# Mutating a minibinder against a Spiroplasma DDE-type integrase/transposase/recombinase

The target was a DDE-type integrase/transposase/recombinase from an unclassified Spiroplasma.

Target sequence: MKPNRVWSTDVTVIKHNHTEKSNLISFIDLATRKVIAYTISDSMTTSVLIKTLLKAIATVSNKKDLKKLIIHSDQGSIYTATEYIEFCRKYKFKISYSAIATPADNAVQESFHARLKCETFYNNYNTQNKIKDIIIIKKYIEFYNTTRVSLKK

Starting binder: MEEEAKRKIRKLLRVYLKAYEKGGKVDYDELIKHYLKLVEDVEDEELFYKYASVFVKVLDEIEKIYYARQ

In silico complex, binder last:
């Protein structure tokens, strides 16, 4: 599989303390397994999704690859929202949805989420400070992209 | 034309950044909607990608300022 053919997108919740949480939305290239773009936000809106997709698009050096791009997700409300679907249709990004209870298509995202949480919040560790947690997560994703995914054999 | 649209995108983002620096808030949902409205008539895909790159760079700058003020 070549880069920029299939991107997986998913959301995970990060709890900072009893009252504060963040949503991490990410795009992962299924060929490279790298997180190509992400956003950490208090809200999970279609605007946050489109912002993150724009960040992913900006990383692609050969823009002709985007004409064959498939964006894969579950059928969550943000991924089925009319504004998102119309944005993708206008710019010719194909949308693919996992079928109900189709497990394997999200394995790369699930592995990323599990590793992030295990390696930054080991044994329920967190800073209880939202901003500090977010900074740690940003640094972790840089480490993940340079160290973890380069060992894909 | 394309240079004027780039100037409008940068000007819009500078206004939002200045408001944030003076204690205001950046409404990212509204900012995204303004951006999408600004580029809605862009039919050339290569031009669209150039505008997206400029927009993302300025969004990255606003984010850096936010976390540095912490």

Nothing here was measured: every structure and outcome is a computational prediction.

## 1. Y35M/L36F/E63W

On binder helix 2, Tyr35 lay against target Leu54, and Leu36 against target Ile50 and Phe87. Glu63, on helix 3, formed a salt bridge with target Lys138. By the model, the variant was far less likely to bind. No reliable complex emerged. Losing the charge pair while reshaping the hydrophobic contacts was a plausible cause.

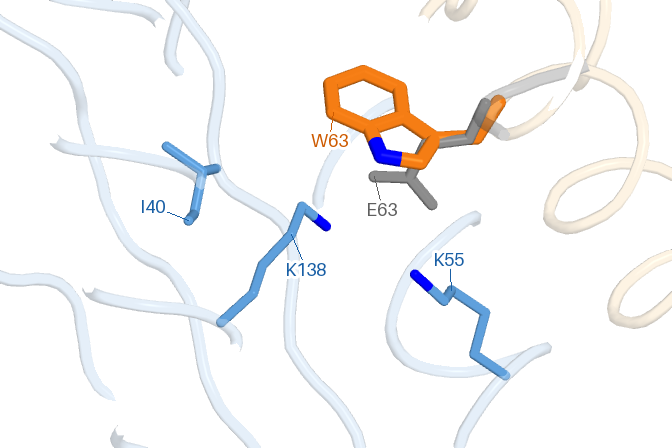
E63W overlaid on the parent's pose near target Ile40, Lys55 and Lys138, with the old side chain gray, the new one orange and target residues blue. In every panel, a dashed line is a polar contact in that particular model; some don't hold up in repeat predictions, and the text doesn't count them.

## 2. Y28D/I32W/Q70V

On helix 2, Tyr28 grazed target Lys51, and Ile32 touched target Ser47, Ile50 and Lys51. The binder's terminal Gln70 rested on target Ile131. These mutations were expected to reduce affinity and were dropped. Trp32 also reached target Leu54 and Val70 kept the terminal contact, but Asp28 had no lasting partner. Binder Asp29 lost target Thr45 and Ser47, and Leu36 lost target Phe87, suggesting that the bulky indole had displaced helix 2.

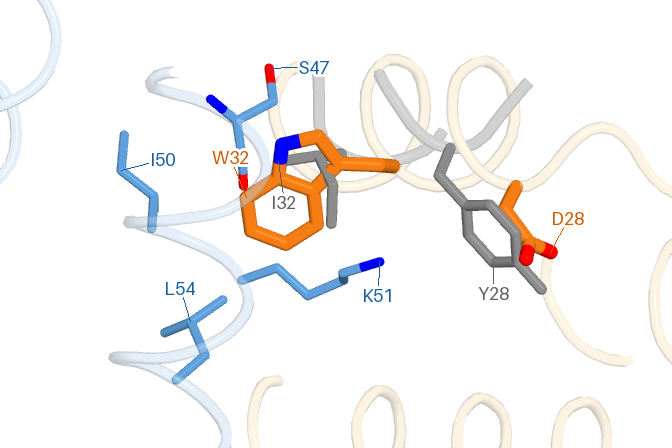
I32W and Y28D with target Ser47, Ile50, Lys51 and Leu54.

## 3. Y20A/E43Y/E46D

Binder Tyr20 (helix 1), Glu43 (a loop) and Glu46 (helix 3) had no persistent contact with the target. The combination was computed to be favorable and became the parent. The new residues made no stable contacts either, leaving the gain unexplained.

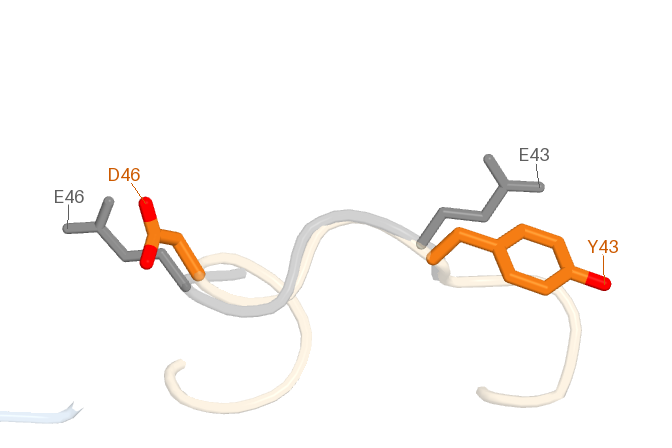
E43Y and E46D, with no target residue near enough to draw.

## 4. Y28F/D41E/V56F

Binder Tyr28 and loop residue Asp41 only brushed target Lys51 and Lys90, respectively, while Val56 on helix 3 sat against target Leu54, Lys55 and Ala58. A large loss of affinity was predicted. The variant could not be placed with confidence, perhaps because a phenyl ring was too big for the space that valine filled against the target helix.

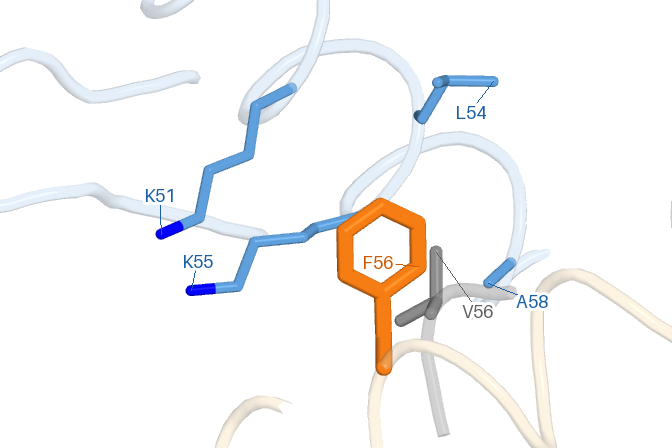
V56F beside target Lys51, Leu54, Lys55 and Ala58.

## 5. I32V/L36K/Y67F

In the parent, Ile32 touched target Ser47 and Lys51, and Leu36 covered target Ile50 and Phe87. Tyr67, late in helix 3, met target Ile131, Ile134 and Lys138. The set was computed to be strongly unfavorable. The binder moved to another surface, with Val32 on target Ala114 and Cys118, Lys36 hydrogen-bonded to the backbone of target Lys117, and Phe67 on target Arg33, Ala104 and Val108. Burying lysine's charge on a hydrophobic patch may have made the original pose too costly.

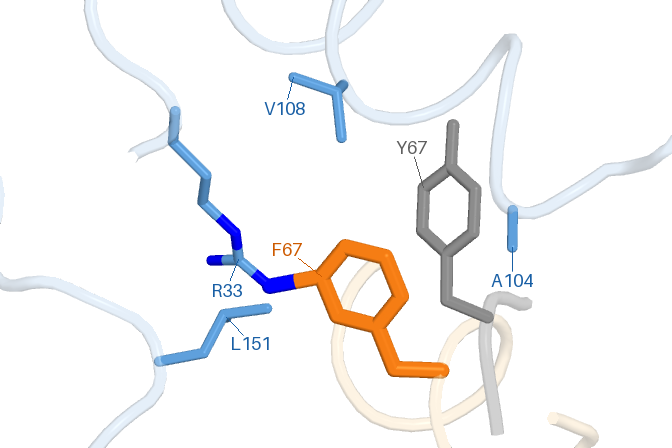
Y67F near target Arg33, Ala104, Val108 and Leu151, with the parent overlaid on the variant's pose.

## 6. A52N

Ala52, on binder helix 3, made only glancing contact with target Leu54. Asparagine made the design more likely to bind, by the model, and was carried forward. Asn52 both packed against target Leu54 and hydrogen-bonded to its backbone. The longer side chain probably closed a gap while finding a partner for its polar amide.

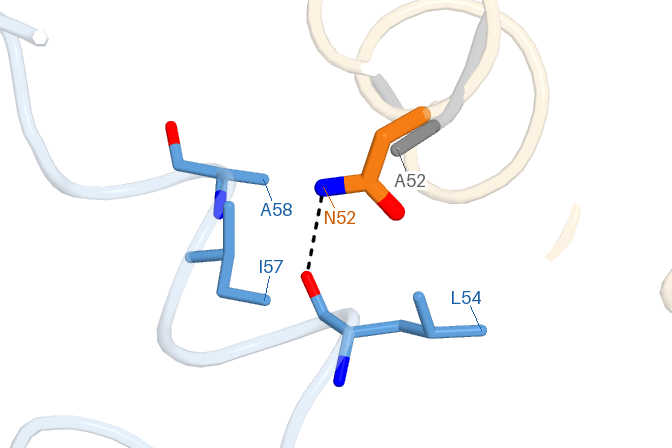
A52N with target Leu54, Ile57 and Ala58.

## 7. L36Q/V42P/V56W

Binder Leu36 contacted target Ile50 and Phe87, and Val56 contacted target Leu54, Lys55 and Ala58. In the loop between them, Val42 made backbone hydrogen bonds to target Lys90 and Tyr91. The mutations were expected to reduce affinity sharply, and no dependable pose was found. Each was suspect: glutamine is polar, proline lacks a backbone NH and constrains a loop, and tryptophan is much larger than valine.

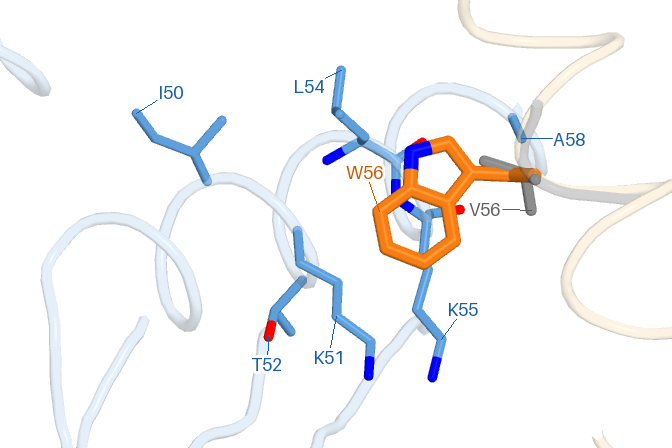
V56W superposed on the parent's pose, near target Lys51, Leu54, Lys55 and Ala58.

## 8. I32K/L36V/F48I

Binder Ile32 lay beside target Ser47 and Lys51, and Leu36 on target Ile50 and Phe87. Phe48, on helix 3, nestled among target Leu54, Ile57, Phe87 and Tyr91. The model rated binding much less likely and gave no clear arrangement. Lys32 may have repelled target Lys51, while the smaller side chains probably underfilled the hydrophobic surface.

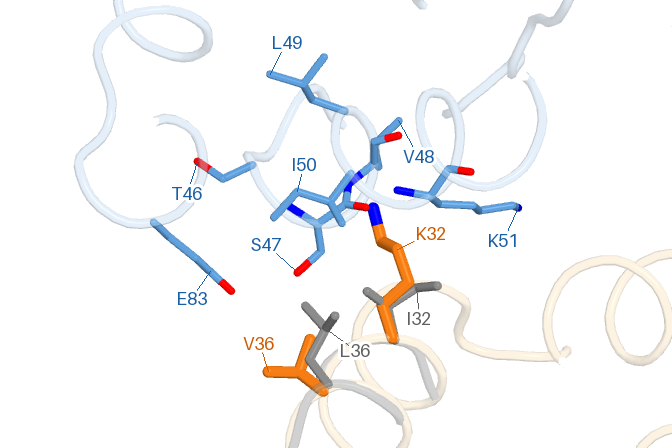
I32K and L36V in the parent's pose, near target Ser47, Ile50, Lys51 and Glu83.

## 9. E45P/F55Q/E63R

Along binder helix 3, Glu45 paired with target Lys67, Phe55 touched target Leu54, and Glu63 paired with target Lys138. The computed effect was highly unfavorable. With no trustworthy complex, the reason could only be inferred: both acids were gone, arginine would face lysines, and a hydrophobic contact had turned polar.

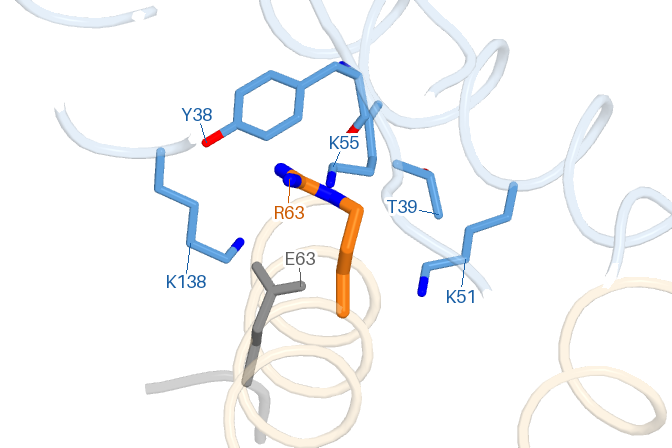
E63R overlaid on the parent's pose, near target Lys51, Lys55 and Lys138.

## 10. F48G

The ring of binder Phe48 occupied the space between target Leu54, Ile57, Phe87 and Tyr91. This mutation alone was expected to reduce affinity greatly, and the model no longer settled on a pose. Phe48 appeared to be a hydrophobic anchor, although glycine may also have destabilized helix 3.

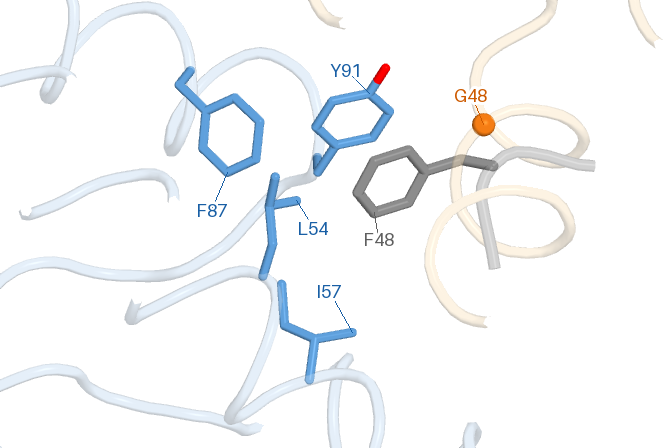
F48G in the parent's pose, with target Leu54, Ile57, Phe87 and Tyr91.

## 11. I32L/F48H/V56I

Binder Ile32 met target Ser47 and Lys51, Phe48 sat in the cluster around target Phe87, and Val56 faced target Leu54, Lys55 and Ala58. Binding became far less likely, by the model. The new contacts could not be resolved. Given the F48G result, the smaller, more polar histidine was a likely contributor, though the other mutations were not tested separately.

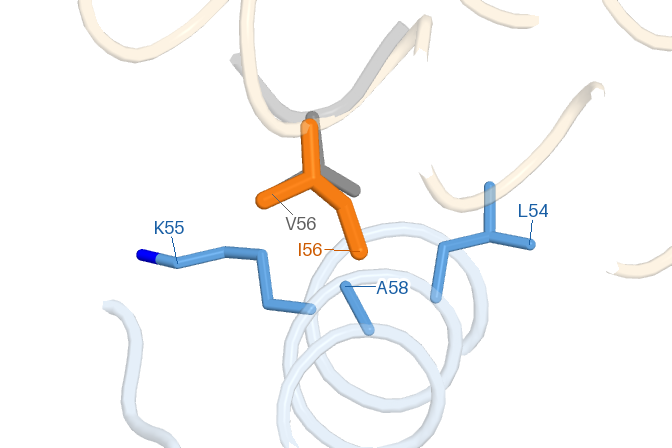
V56I superposed on the parent's pose, with target Leu54, Lys55 and Ala58.

## 12. D29S/I32V/V39I

On binder helix 2, Asp29 hydrogen-bonded to target Thr45 and touched target Ser47. Ile32 contacted target Ser47 and Lys51, and Val39 made a backbone hydrogen bond to target Lys90. Together the mutations were expected to enhance affinity, and this variant became the parent.

Ser29 only skimmed target Thr45, Ser47 and Val48, Val32 retained target Lys51, and Ile39 preserved the backbone bond. Farther away, binder Tyr66 gained contact with target Ile131. Smaller side chains early in helix 2 may have let the binder settle differently, but no single mutation could be credited. I32V had also appeared in variant 5, so that loss more likely came from its companions.

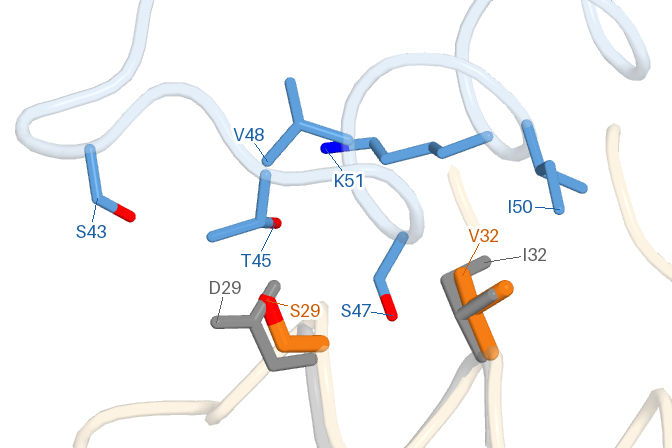
D29S and I32V near target Thr45, Ser47, Val48 and Lys51.

## 13. Y35F/V56F/Y67L

Binder Tyr35 leaned on target Leu54, Val56 on target Leu54, Lys55 and Ala58, and Tyr67 on target Ile131, Ile134 and Lys138. This set was computed to be very unfavorable and yielded no convincing complex. As in variant 4, Phe56 may have crowded the target helix, and losing the ring of Tyr67 could have added to the cost.

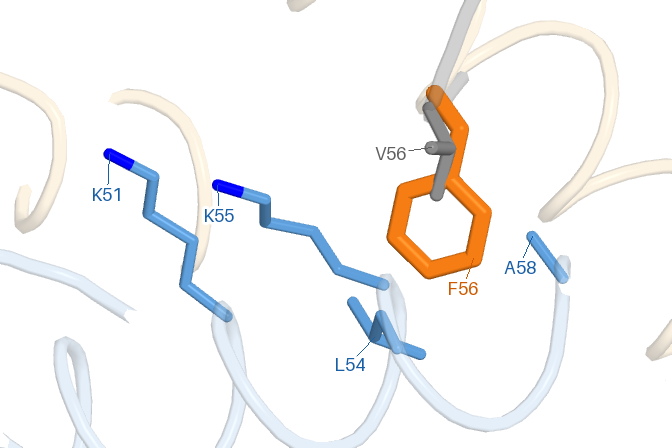
V56F overlaid on the parent's pose, with target Lys51, Leu54, Lys55 and Ala58.

## 14. V32D/K33T/E63D

On helix 2, Val32 touched target Lys51 and Lys33 grazed target Ser47. Binder Glu63 by now formed salt bridges with target Lys51, Lys55 and Lys138. Expected affinity fell steeply, and the binder's placement was uncertain. Asp63 kept the charge but may have been too short to span the lysines, while Asp32 gave up a nonpolar contact.

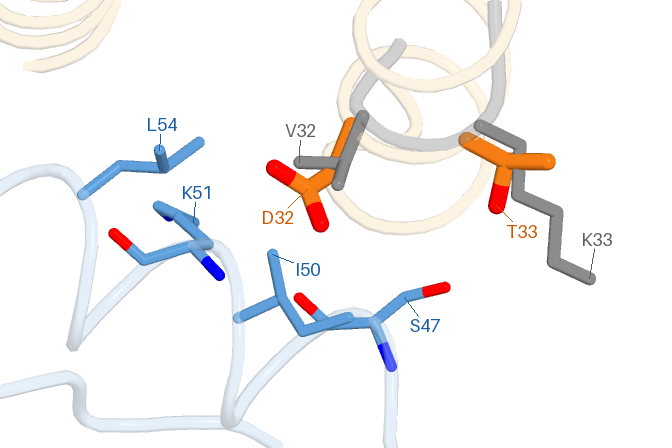
V32D and K33T in the parent's pose, with target Ser47, Ile50, Lys51 and Leu54.

## 15. S53K

Ser53, on binder helix 3, had no regular partner on the target. Predicted affinity was essentially unchanged, so the parent was retained. Lys53 hydrogen-bonded to the backbone of target Ala58, binder Tyr49 did so to that of target Val60, and binder Asp46 paired with target Lys63. Such polar contacts may only have repaid the cost of shedding water.

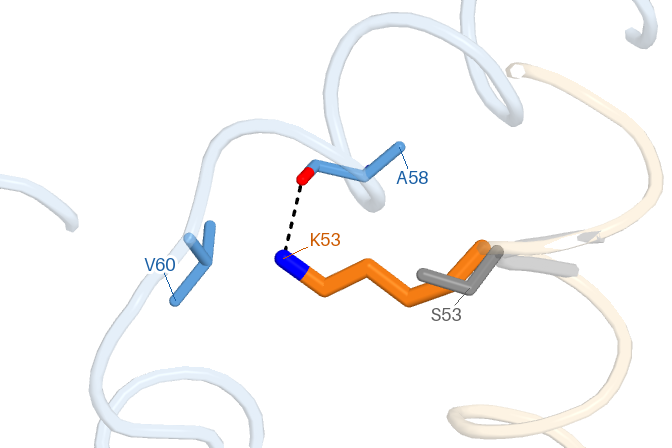
S53K with target Ala58 and Val60.

## 16. V32A/V42F/Y67F

Binder Val32 rested on target Lys51, Val42 made backbone bonds to target Lys90 and Tyr91, and Tyr67 lay across target Ile131, Ile134 and Lys138. By the model, this variant was much less likely to bind. It had no well-defined pose. Reduced packing by Ala32, a bulky ring in the loop or the missing tyrosine hydroxyl could each have contributed.

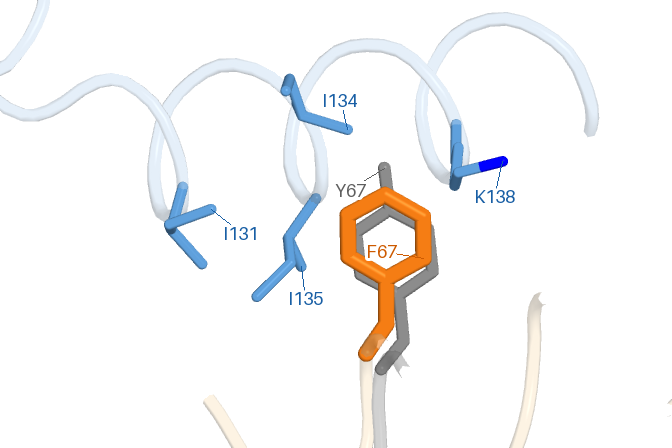
Y67F with target Ile131, Ile134, Ile135 and Lys138.

## The resulting design

Variant 12 was the best overall. It carried Y20A/D29S/I32V/V39I/E43Y/E46D/A52N, had a confidently predicted interface and, by the model, was far more likely to bind than the starting design.

Final binder: MEEEAKRKIRKLLRVYLKAAEKGGKVDYSELVKHYLKLIEDVYDEDLFYKYNSVFVKVLDEIEKIYYARQ

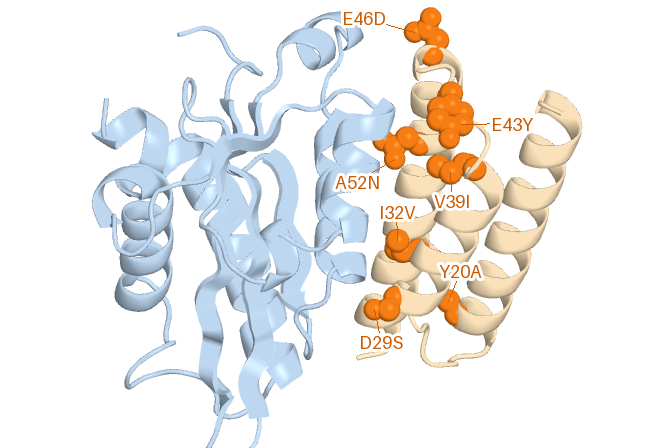
The whole final complex, with the target pale blue, the binder pale orange and side chains that differ from the start as orange spheres.

## What this target wants from a binder

The predictions favored a hydrophobic center on binder helices 2 and 3. The clearest case was a large nonpolar ring at position 48, set among target Leu54, Ile57, Phe87 and Tyr91. Around it, binder Leu36 covered target Ile50 and Phe87, while binder Tyr35, Phe55 and the compact Val56 gathered on target Leu54. Binder Asn52, bonding to the backbone of that leucine, gave the only predicted gain traced to one mutation.

At the edges, the favored design matched target lysines with binder Glu63 and Glu45, the latter finally pairing with target Lys92. The backbone of binder residues 39, 40 and 42 engaged target Lys90, and binder Tyr66 and Tyr67 covered target Ile131. Modest side chains, serine and valine, suited binder positions 29 and 32.

The predictions argued most directly against replacing binder Phe48. They also disfavored variants that enlarged Val56, substituted Leu36, Val42, Glu63 or Tyr67, or put charge or great bulk at position 32, although those binder mutations were only seen in combinations. Extra polar contacts alone did not guarantee higher predicted affinity.